# Side-chain changes in a minibinder against an N-acetyltransferase domain-containing protein

The starting design is a 65-residue, three-helix minibinder that lays its second and third helices against an N-acetyltransferase domain-containing protein from Pseudomonadota. All structures and binding outcomes described here are computer predictions, not measurements.

Target: MLSADAKDLCELAPRFAPCEFRIKWAHGDWEHDQAMRLRRAVFCVEQGVFPGDDRDAIDEHAQTIVALACVGGMPDQVVGTVRIHEDRASDPGLWWGSRLAVHPAFRSQGRLGATLIRLAVTSAHARGCHTFLAHVQAQNLPLFRRLHWTPLQAETLHGRPHWLMQAQLDHYPPCYDVYTGFVTRAQGATA

Starting binder: MTDEEEFYELLRKGNPESRDYLLRIYAEFAPLIEEAEKDIKNGEEKIEADYKQMIKIFLRWKKRQ

The predicted pose of the binder on its target:
């Protein structure tokens, strides 16, 4: 089912594949809609973790973060997403990241997963976060360690090995301008 | 009005967003555009379709603003 051809998300021929990406908090309805579609494609169809829909109660108050593929500098399609939320009622300042998804055709392009994580943590940091946690699939442990996360506890979720991990906030300076976000480019793109 | 007519009217009127977009598209894809332009005398309809899609992307962005 994976396509090396980005045509399912990008209407241009593969030789015109996007090389510029903007990572920001979602603003428009189309950004939210495409993020939810991407989550279903990754978690429900590709991974089969959830039947039909991966939405839950957290989506009612979480902030969605998107990676937008740009053509001619214009954001066009969501190709990555993560959501964040604060456990405000139980533990003010405790934040969680979850539902990190990158379209398969873009997983080697522009460090999208890492940049999504960076905005997730830096934006929570700007908003009073003292502890940022995530449940990380075990195969991703080396990546998260390189991104300055500390494993806290081995766990099993959905029948798969995971680690509860914590971001080292002193490596994630606050970012306040979250709707501008970050720009990244595909490896080797200089233009 | 077609998408192409709308876009080229914006260019004719000096719309800065459409002008910046065209320049960025050429900068991003210049080697491929130059290669395709060398094949124009052979009726290369695929590059025309790519331009139509690039215009559609710009107009979609503008509508979202």
């Amino acid at each position: 089912m994976l396509s090396a051809d980005a045509k399912d998300l990008c209407e241009l021929a593969p030789r015109f594949a996007p090389c510029e990406f903007r990572i920001k908090w979602a603003h428009g309805d189309w950004e939210h809609d495409q993020a939810m579609r991407l989550r279903r494609a990754v978690f429900c169809v590709e991974q089969g973790v959830f039947p039909g829909d991966d939405r839950d109660a957290i989506d009612e108050h979480a902030q969605t973060i998107v990676a937008l593929a740009c053509v001619g500098g214009m954001p066009d399609q969501v190709v990555g997403t993560v959501r964040i939320h604060e456990d405000r009622a139980s533990d003010p300042g405790l934040w969680w990241g979850s539902r990190l998804a990158v379209h398969p055709a873009f997983r080697s392009q522009g460090r999208l997963g890492a940049t999504l994580i960076r905005l997730a943590v830096t934006s929570a940091h700007a908003r009073g976060c003292h502890t940022f946690l995530a449940h990380v699939q075990a195969q991703n442990l080396p990546l998260f360690r390189r991104l300055h996360w500390t494993p806290l506890q081995a766990e099993t979720l959905h029948g798969r090995p995971h680690w509860l991990m914590q971001a080292q906030l002193d490596h994630y300076p606050p970012c306040y301008d979250v709707y501008t976000g970050f720009v990244t480019r595909a490896q080797g793109a200089t233009a | 009005m077609t998408d192409e007519e709308e876009f080229y009217e914006l260019l004719r009127k000096g719309n800065p967003e459409s002008r910046d977009y065209l320049l960025r598209i050429y900068a991003e894809f210049a080697p491929l555009i130059e290669e395709a332009e060398k094949d124009i005398k052979n009726g290369e309809e695929k590059i025309e379709a790519d331009y139509k899609q690039m215009i559609k992307i710009f107009l979609r962005w503008k509508k979202r603003q």

Binder helix 2 places Y21, R24, I25 and E28 along the target's V71–M74 segment, where two strands meet in a turn, while binder F29 and L32 rest on F16 in a target loop. From helix 3, D50 pairs with target R15, and M54, I57, F58 and W61 form a largely nonpolar face against target L12, F16, V71 and M74. Near the binder's end, R60 pairs with target E11 and D76, and R64 reaches target W30 and D76.

All mutations are in the binder. Each variant is made from and compared with the parent, the best design up to that point.

## 1. E4K+R12K+Y21R

E4 and R12 lie in helix 1 and make no lasting contact with the target, whereas Y21 in helix 2 rests on target G72 and M74. Predicted affinity is lower, so the starting design remains the parent.

R21 still lies against M74 and hydrogen-bonds to the G72 backbone, but the binder shifts. Binder I25 loses target G72, and binder D50 and M54 lose target F16. A flexible, charged side chain may seat less well on this turn than an aromatic ring, although the three mutations cannot be separated here.

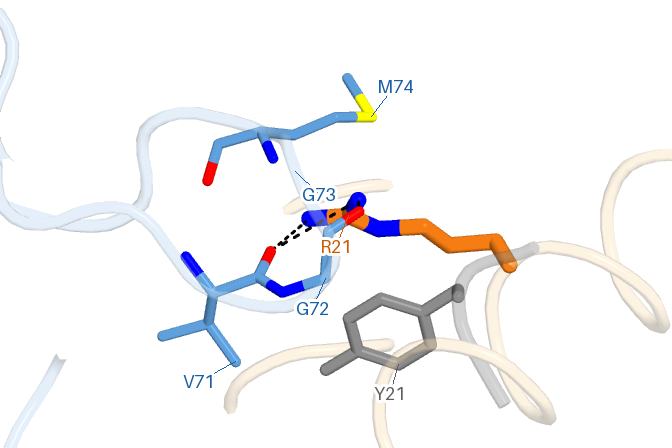
Y21R beside target V71, G72, G73 and M74, with the old side chain in gray, the new one in orange and target residues in blue. Throughout, dashed lines are the polar contacts of just the one model drawn; the description keeps to bonds found in a majority of the models.

## 2. D50I

D50 in helix 3 forms a salt bridge with target R15 and lies against target F16. The variant ranks far better and becomes the parent.

I50 has no steady contact of its own, and the interface adjusts elsewhere. Binder Y21 gains a hydrogen bond to the backbone of target V71, and binder E28 settles against V71 and G72. Meanwhile binder I25, M54 and F58 lose their contacts with target G72, F16 and M74, respectively. A carboxylate beside a phenyl ring may have cost more in lost hydration than its salt bridge repaid, and removing it may let helix 2 seat better.

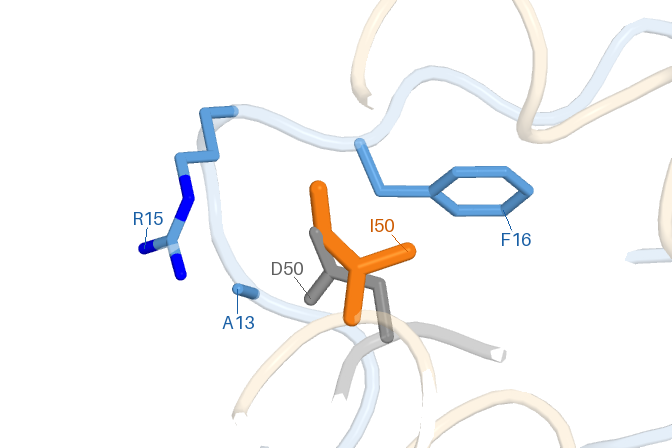
D50I with target A13, R15 and F16.

## 3. D39E

D39 sits in the loop between helices 2 and 3, with no persistent target contact. Lengthening it by one methylene sharply decreases predicted affinity, and the parent is kept.

The model no longer places the binder with confidence. Since the charge is unchanged, the shorter aspartate may matter to the shape of the loop, but the contacts do not establish this.

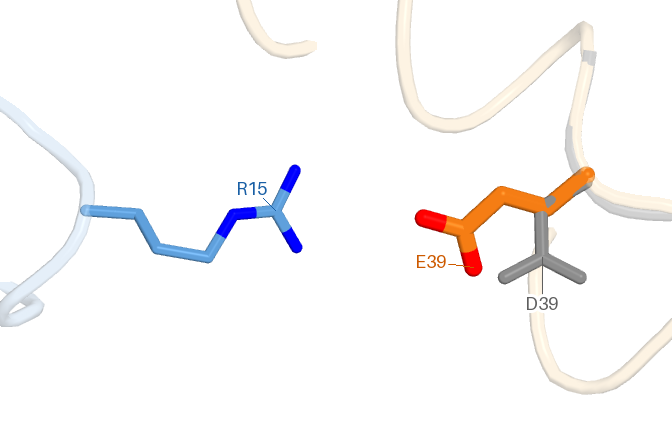
D39E with target R15.

## 4. R64D

R64, at the end of helix 3, lies against target W30 and hydrogen-bonds to the backbone of target D76. Aspartate here is computed to be strongly unfavorable and is not retained.

No reliable binding arrangement emerges. Aspartate lacks both the reach and the hydrogen-bond donors of arginine, and it would bring a negative charge toward D76, any of which could account for the loss.

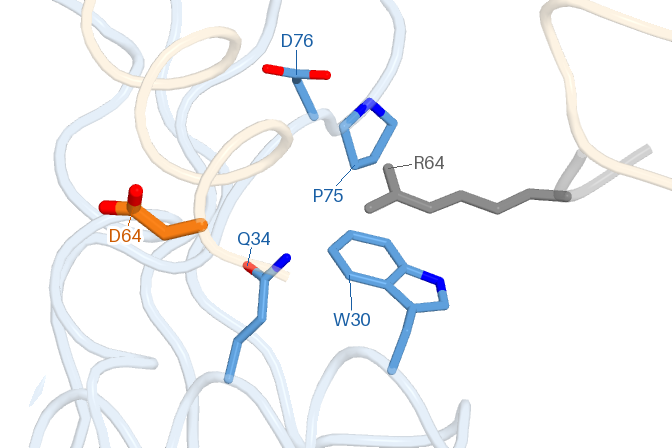
R64D, with the variant laid onto the parent's pose, near target W30, Q34, P75 and D76.

## 5. P31E

P31 lies within helix 2, out of steady contact with the target. The variant ranks much worse and is set aside.

Its position on the target is uncertain. Proline often bends a helix, and this one sits between binder F29 and L32, which both touch target F16. Replacing it might disturb how that pair is presented.

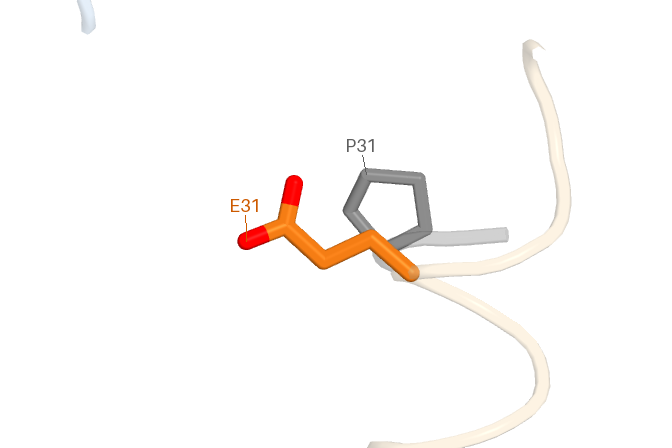
P31E, with no target residue close enough to be drawn.

## 6. K38E

K38, at the end of helix 2, makes no regular contact with the target. Reversing its charge is expected to reduce affinity greatly, so the parent stands.

The complex is not confidently predicted, and no lost contact explains why. One possibility is that glutamate destabilizes this already acidic stretch of the binder.

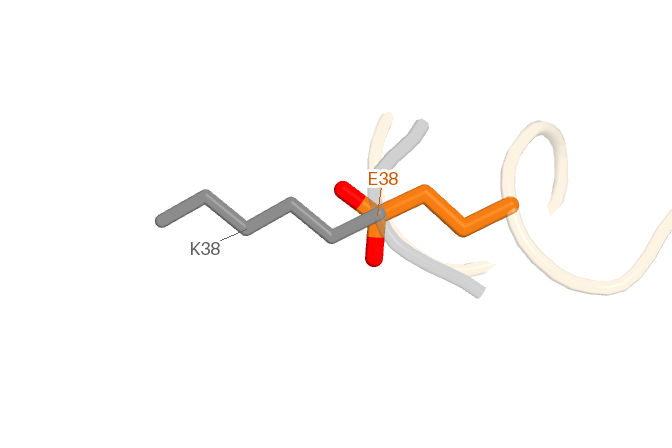
K38E, with no target residue near enough to show.

## 7. F29Q

F29 in helix 2 packs against target F16. With glutamine in its place, predicted affinity is far lower, and the mutation is dropped.

The binder has no dependable placement. A polar amide is probably a poor substitute for the broad, nonpolar ring that helps cover F16.

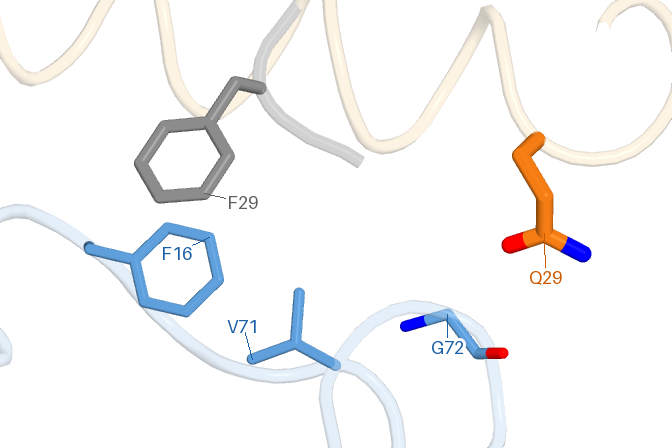
F29Q, with the variant superposed on the parent's pose, near target F16, V71 and G72.

## 8. A49Y

A49 in helix 3 has no steady partner on the target. Tyrosine ranks far worse and is not carried forward.

Y49 finds no partner either, and the binder adopts a different pose. The large ring may be hard to accommodate in the parent's arrangement, though the contacts show no specific cause.

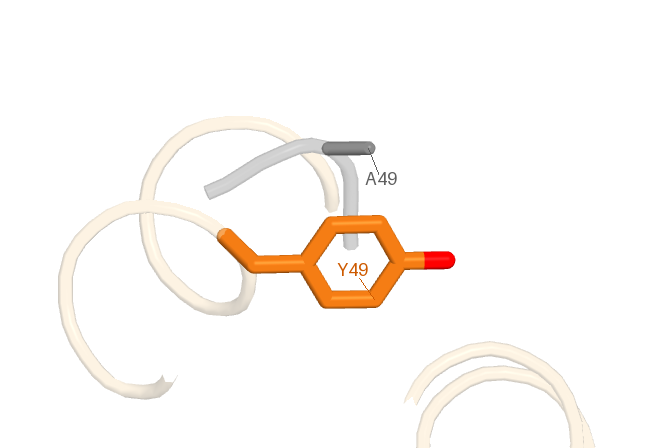
A49Y, with the old binder laid onto the new pose and no target residue close enough to be drawn.

## 9. R64K

This mutation keeps the positive charge of R64, the helix 3 residue that touches target W30 and the D76 backbone. Predicted affinity decreases, and arginine stays.

K64 preserves both interactions, so the contacts alone do not explain the difference. Arginine's flat guanidinium group may fit an indole ring better and offer more ways to donate a hydrogen bond. Lysine's smaller penalty relative to aspartate suggests that length and positive charge supply part of what the site needs.

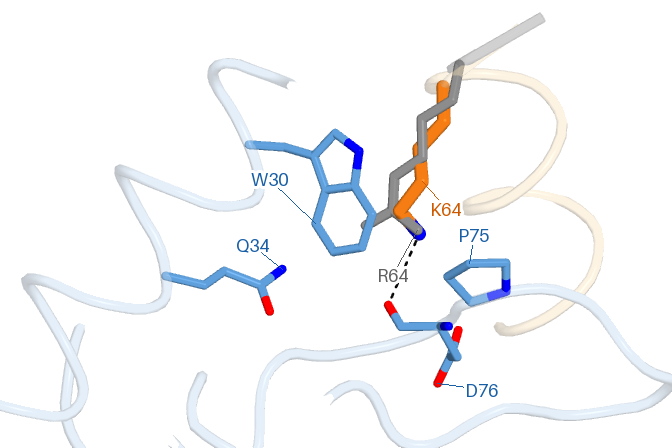
R64K with target W30, Q34, P75 and D76.

## 10. D20E+D39E+I50Y

D20 in helix 2, D39 in the loop and I50 in helix 3 all lack persistent target contacts in the parent. Together the mutations are computed to be highly unfavorable, and the parent is unchanged.

E20 stays free of the target, E39 forms a salt bridge with target R15, and Y50 rests on target A13. Binder E28 loses its packing on target G72. D39E is a plausible source of the penalty, given its result alone, and the new salt bridge does not rescue the combination.

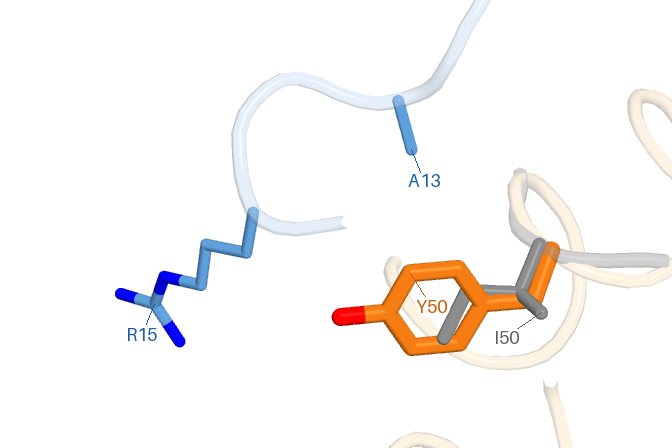
I50Y, from D20E+D39E+I50Y, with target A13 and R15.

## 11. R60E

R60 in helix 3 forms salt bridges with target E11 and D76 and lies against target Q77. Predicted affinity falls steeply, so the mutation is discarded.

The model cannot settle on a bound arrangement. Glutamate between two target carboxylates would turn attraction into repulsion, which is the likely reason.

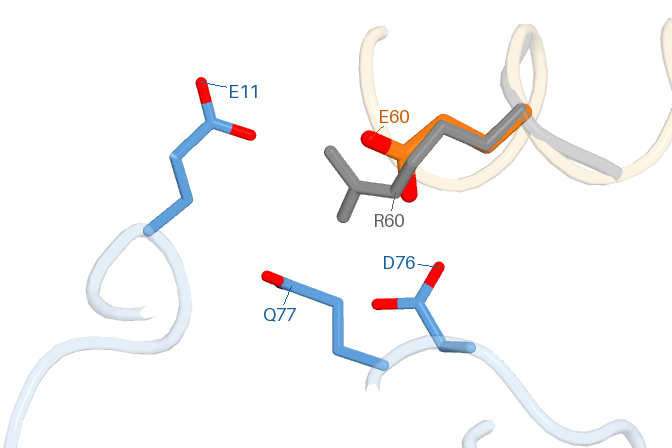
R60E, with the variant laid onto the parent's pose, near target E11, D76 and Q77.

## 12. D20E+E37R+I50Y

D20 and E37 in helix 2 and I50 in helix 3 make no steady contact with the target. Predicted affinity increases, and this variant becomes the parent.

Y50 rests on target A13, neither E20 nor R37 engages the target, and binder E28 gives up its packing on target G72. Tyrosine's reach may add useful nonpolar contact, while R37 may improve the charge balance of an acidic part of the binder. Variant 10 shares D20E, I50Y and the A13 contact, so the gap between the two reflects having E37R, lacking D39E, or both. No single mutation can be credited with the gain.

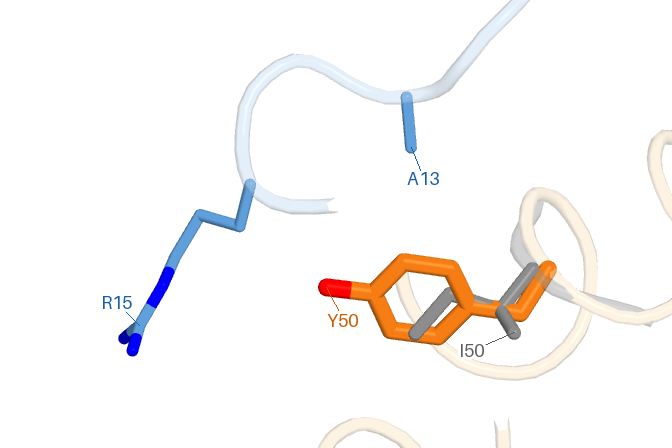
I50Y, from D20E+E37R+I50Y, with target A13 and R15.

## 13. A30S

A30 in helix 2 has no lasting target contact. Predicted affinity is essentially unchanged, and the parent is kept.

S30 also stays clear of the target, and a small polar group seems tolerated here. Binder Y50 loses its contact with target A13 at no evident cost, which suggests that this contact is not decisive.

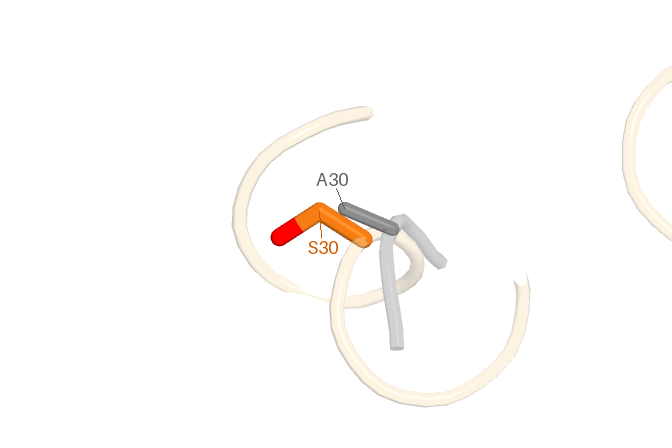
A30S, with no target residue close enough to be drawn.

## 14. R12K

Binder R12 lies in helix 1, outside the interface. The variant ranks about the same as the parent and is not adopted.

K12 makes no steady contact, although binder R24 gains a hydrogen bond to the backbone of target G72. Either basic residue appears acceptable. This points toward Y21R or E4K as the cause of the loss in variant 1, with the caveat that the parent has since changed.

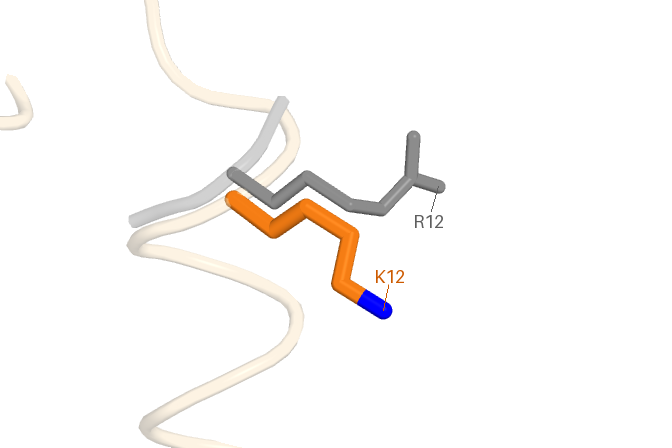
R12K, with no target residue within drawing range.

## 15. A49K

A49, which now precedes Y50 in helix 3, still has no regular target contact. Lysine is expected to reduce affinity severely, and alanine is retained.

No trustworthy pose is obtained. Tyrosine and lysine differ in chemistry but are both much larger than alanine, so a preference for a small side chain would fit both results.

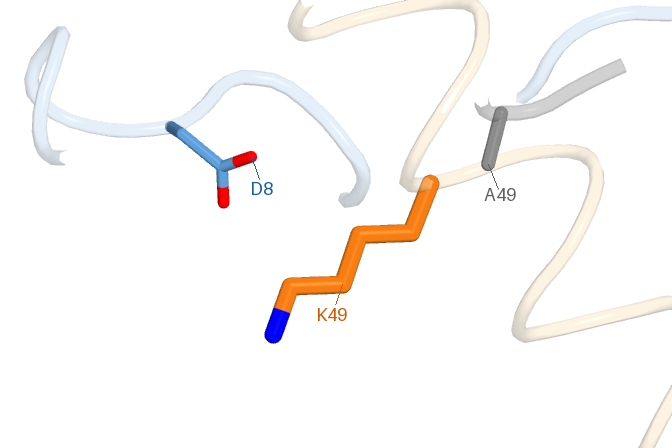
A49K with target D8.

## 16. I40S

I40, in the loop after helix 2, does not steadily touch the target. Serine is computed to be roughly neutral, and the parent remains in place.

S40 is likewise uninvolved in the interface. Nonpolar bulk appears unnecessary here, in contrast to the narrow tolerance of neighboring position 39.

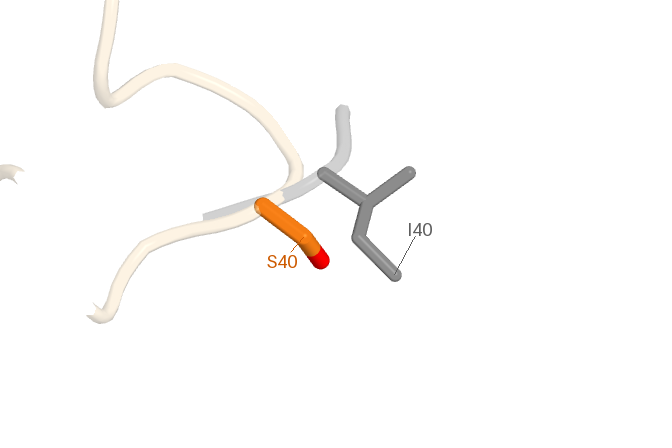
I40S, with no target residue close enough to show.

## 17. E35Q

E35 in helix 2 has no persistent partner on the target. Converting its acid to an amide gives a far lower predicted affinity, and the mutation is not kept.

The binder's placement becomes uncertain. Target R15 is nearby, so a longer-range attraction may be lost, but no steady contact supports that explanation.

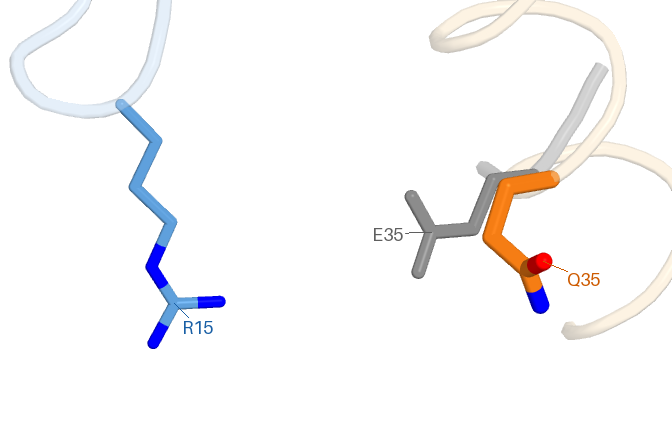
E35Q with target R15.

## 18. P31E+D39E+K46E

P31 in helix 2, D39 in the loop and K46 in helix 3 are all without steady target contacts. The combination ranks far worse and does not replace the parent.

E39 forms a salt bridge with target R15, E46 only grazes that arginine, and E31 has no partner. P31E and D39E were each unfavorable alone in an earlier parent and may be responsible again. The effect of K46E cannot be isolated.

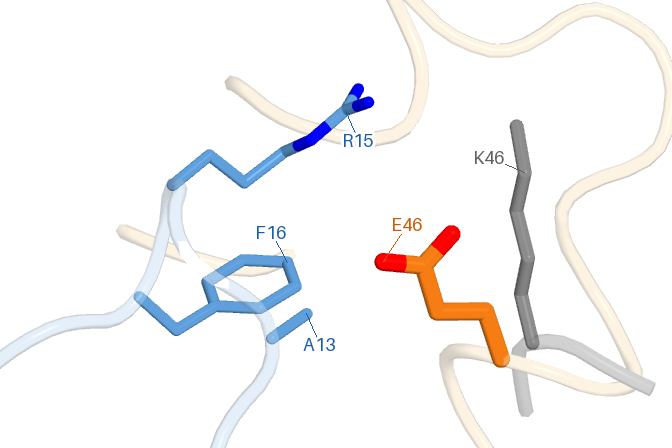
K46E with target A13, R15 and F16.

## The final design and what the target favors

The best design overall is variant 12, which differs from the start by D20E+E37R+D50Y and has a far higher predicted affinity.

Final binder: MTDEEEFYELLRKGNPESREYLLRIYAEFAPLIEEARKDIKNGEEKIEAYYKQMIKIFLRWKKRQ

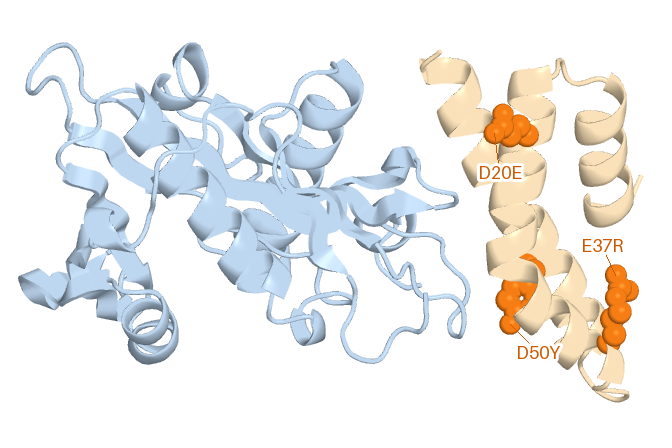
The whole final complex, with the target in pale blue, the binder in pale orange and side chains that differ from the start as orange spheres.

Its interface is confidently modelled. Binder Y21, R24, I25 and E28 line the target's V71–M74 turn, with Y21 and E28 hydrogen-bonding to the backbone of V71 and G72, respectively. Binder E28, F29 and L32 cover target F16. In helix 3, Y50 and Q53 meet target A13, Q53 hydrogen-bonds to the backbone of target E11 and A13, and K56 pairs with E11. Binder I57 and W61 rest on target V71 and M74, respectively, while R60 and R64 engage D76.

The predictions favor nonpolar cover for target F16, V71 and M74, together with positive side chains facing target E11 and D76. The clearest preferences are phenylalanine over glutamine at binder position 29, arginine over glutamate at 60, and arginine at 64, where even lysine ranks worse. Position 50 favors an uncharged, hydrophobic side chain over aspartate. Support for tyrosine at 21 is less direct, and the roles of I25, L32, Q53, K56, I57 and W61 rest on modelled contacts alone.

The predictions argue against acidic residues at 60 and 64, large side chains at 49, and chasing salt bridges to target R15, since removing the one from position 50 helps and variants with one from position 39 rank far worse. They also favor keeping P31, E35, K38 and D39, although none steadily touches the target. The conservative changes at 12 and 30, and serine at 40, are computed to be tolerated without benefit.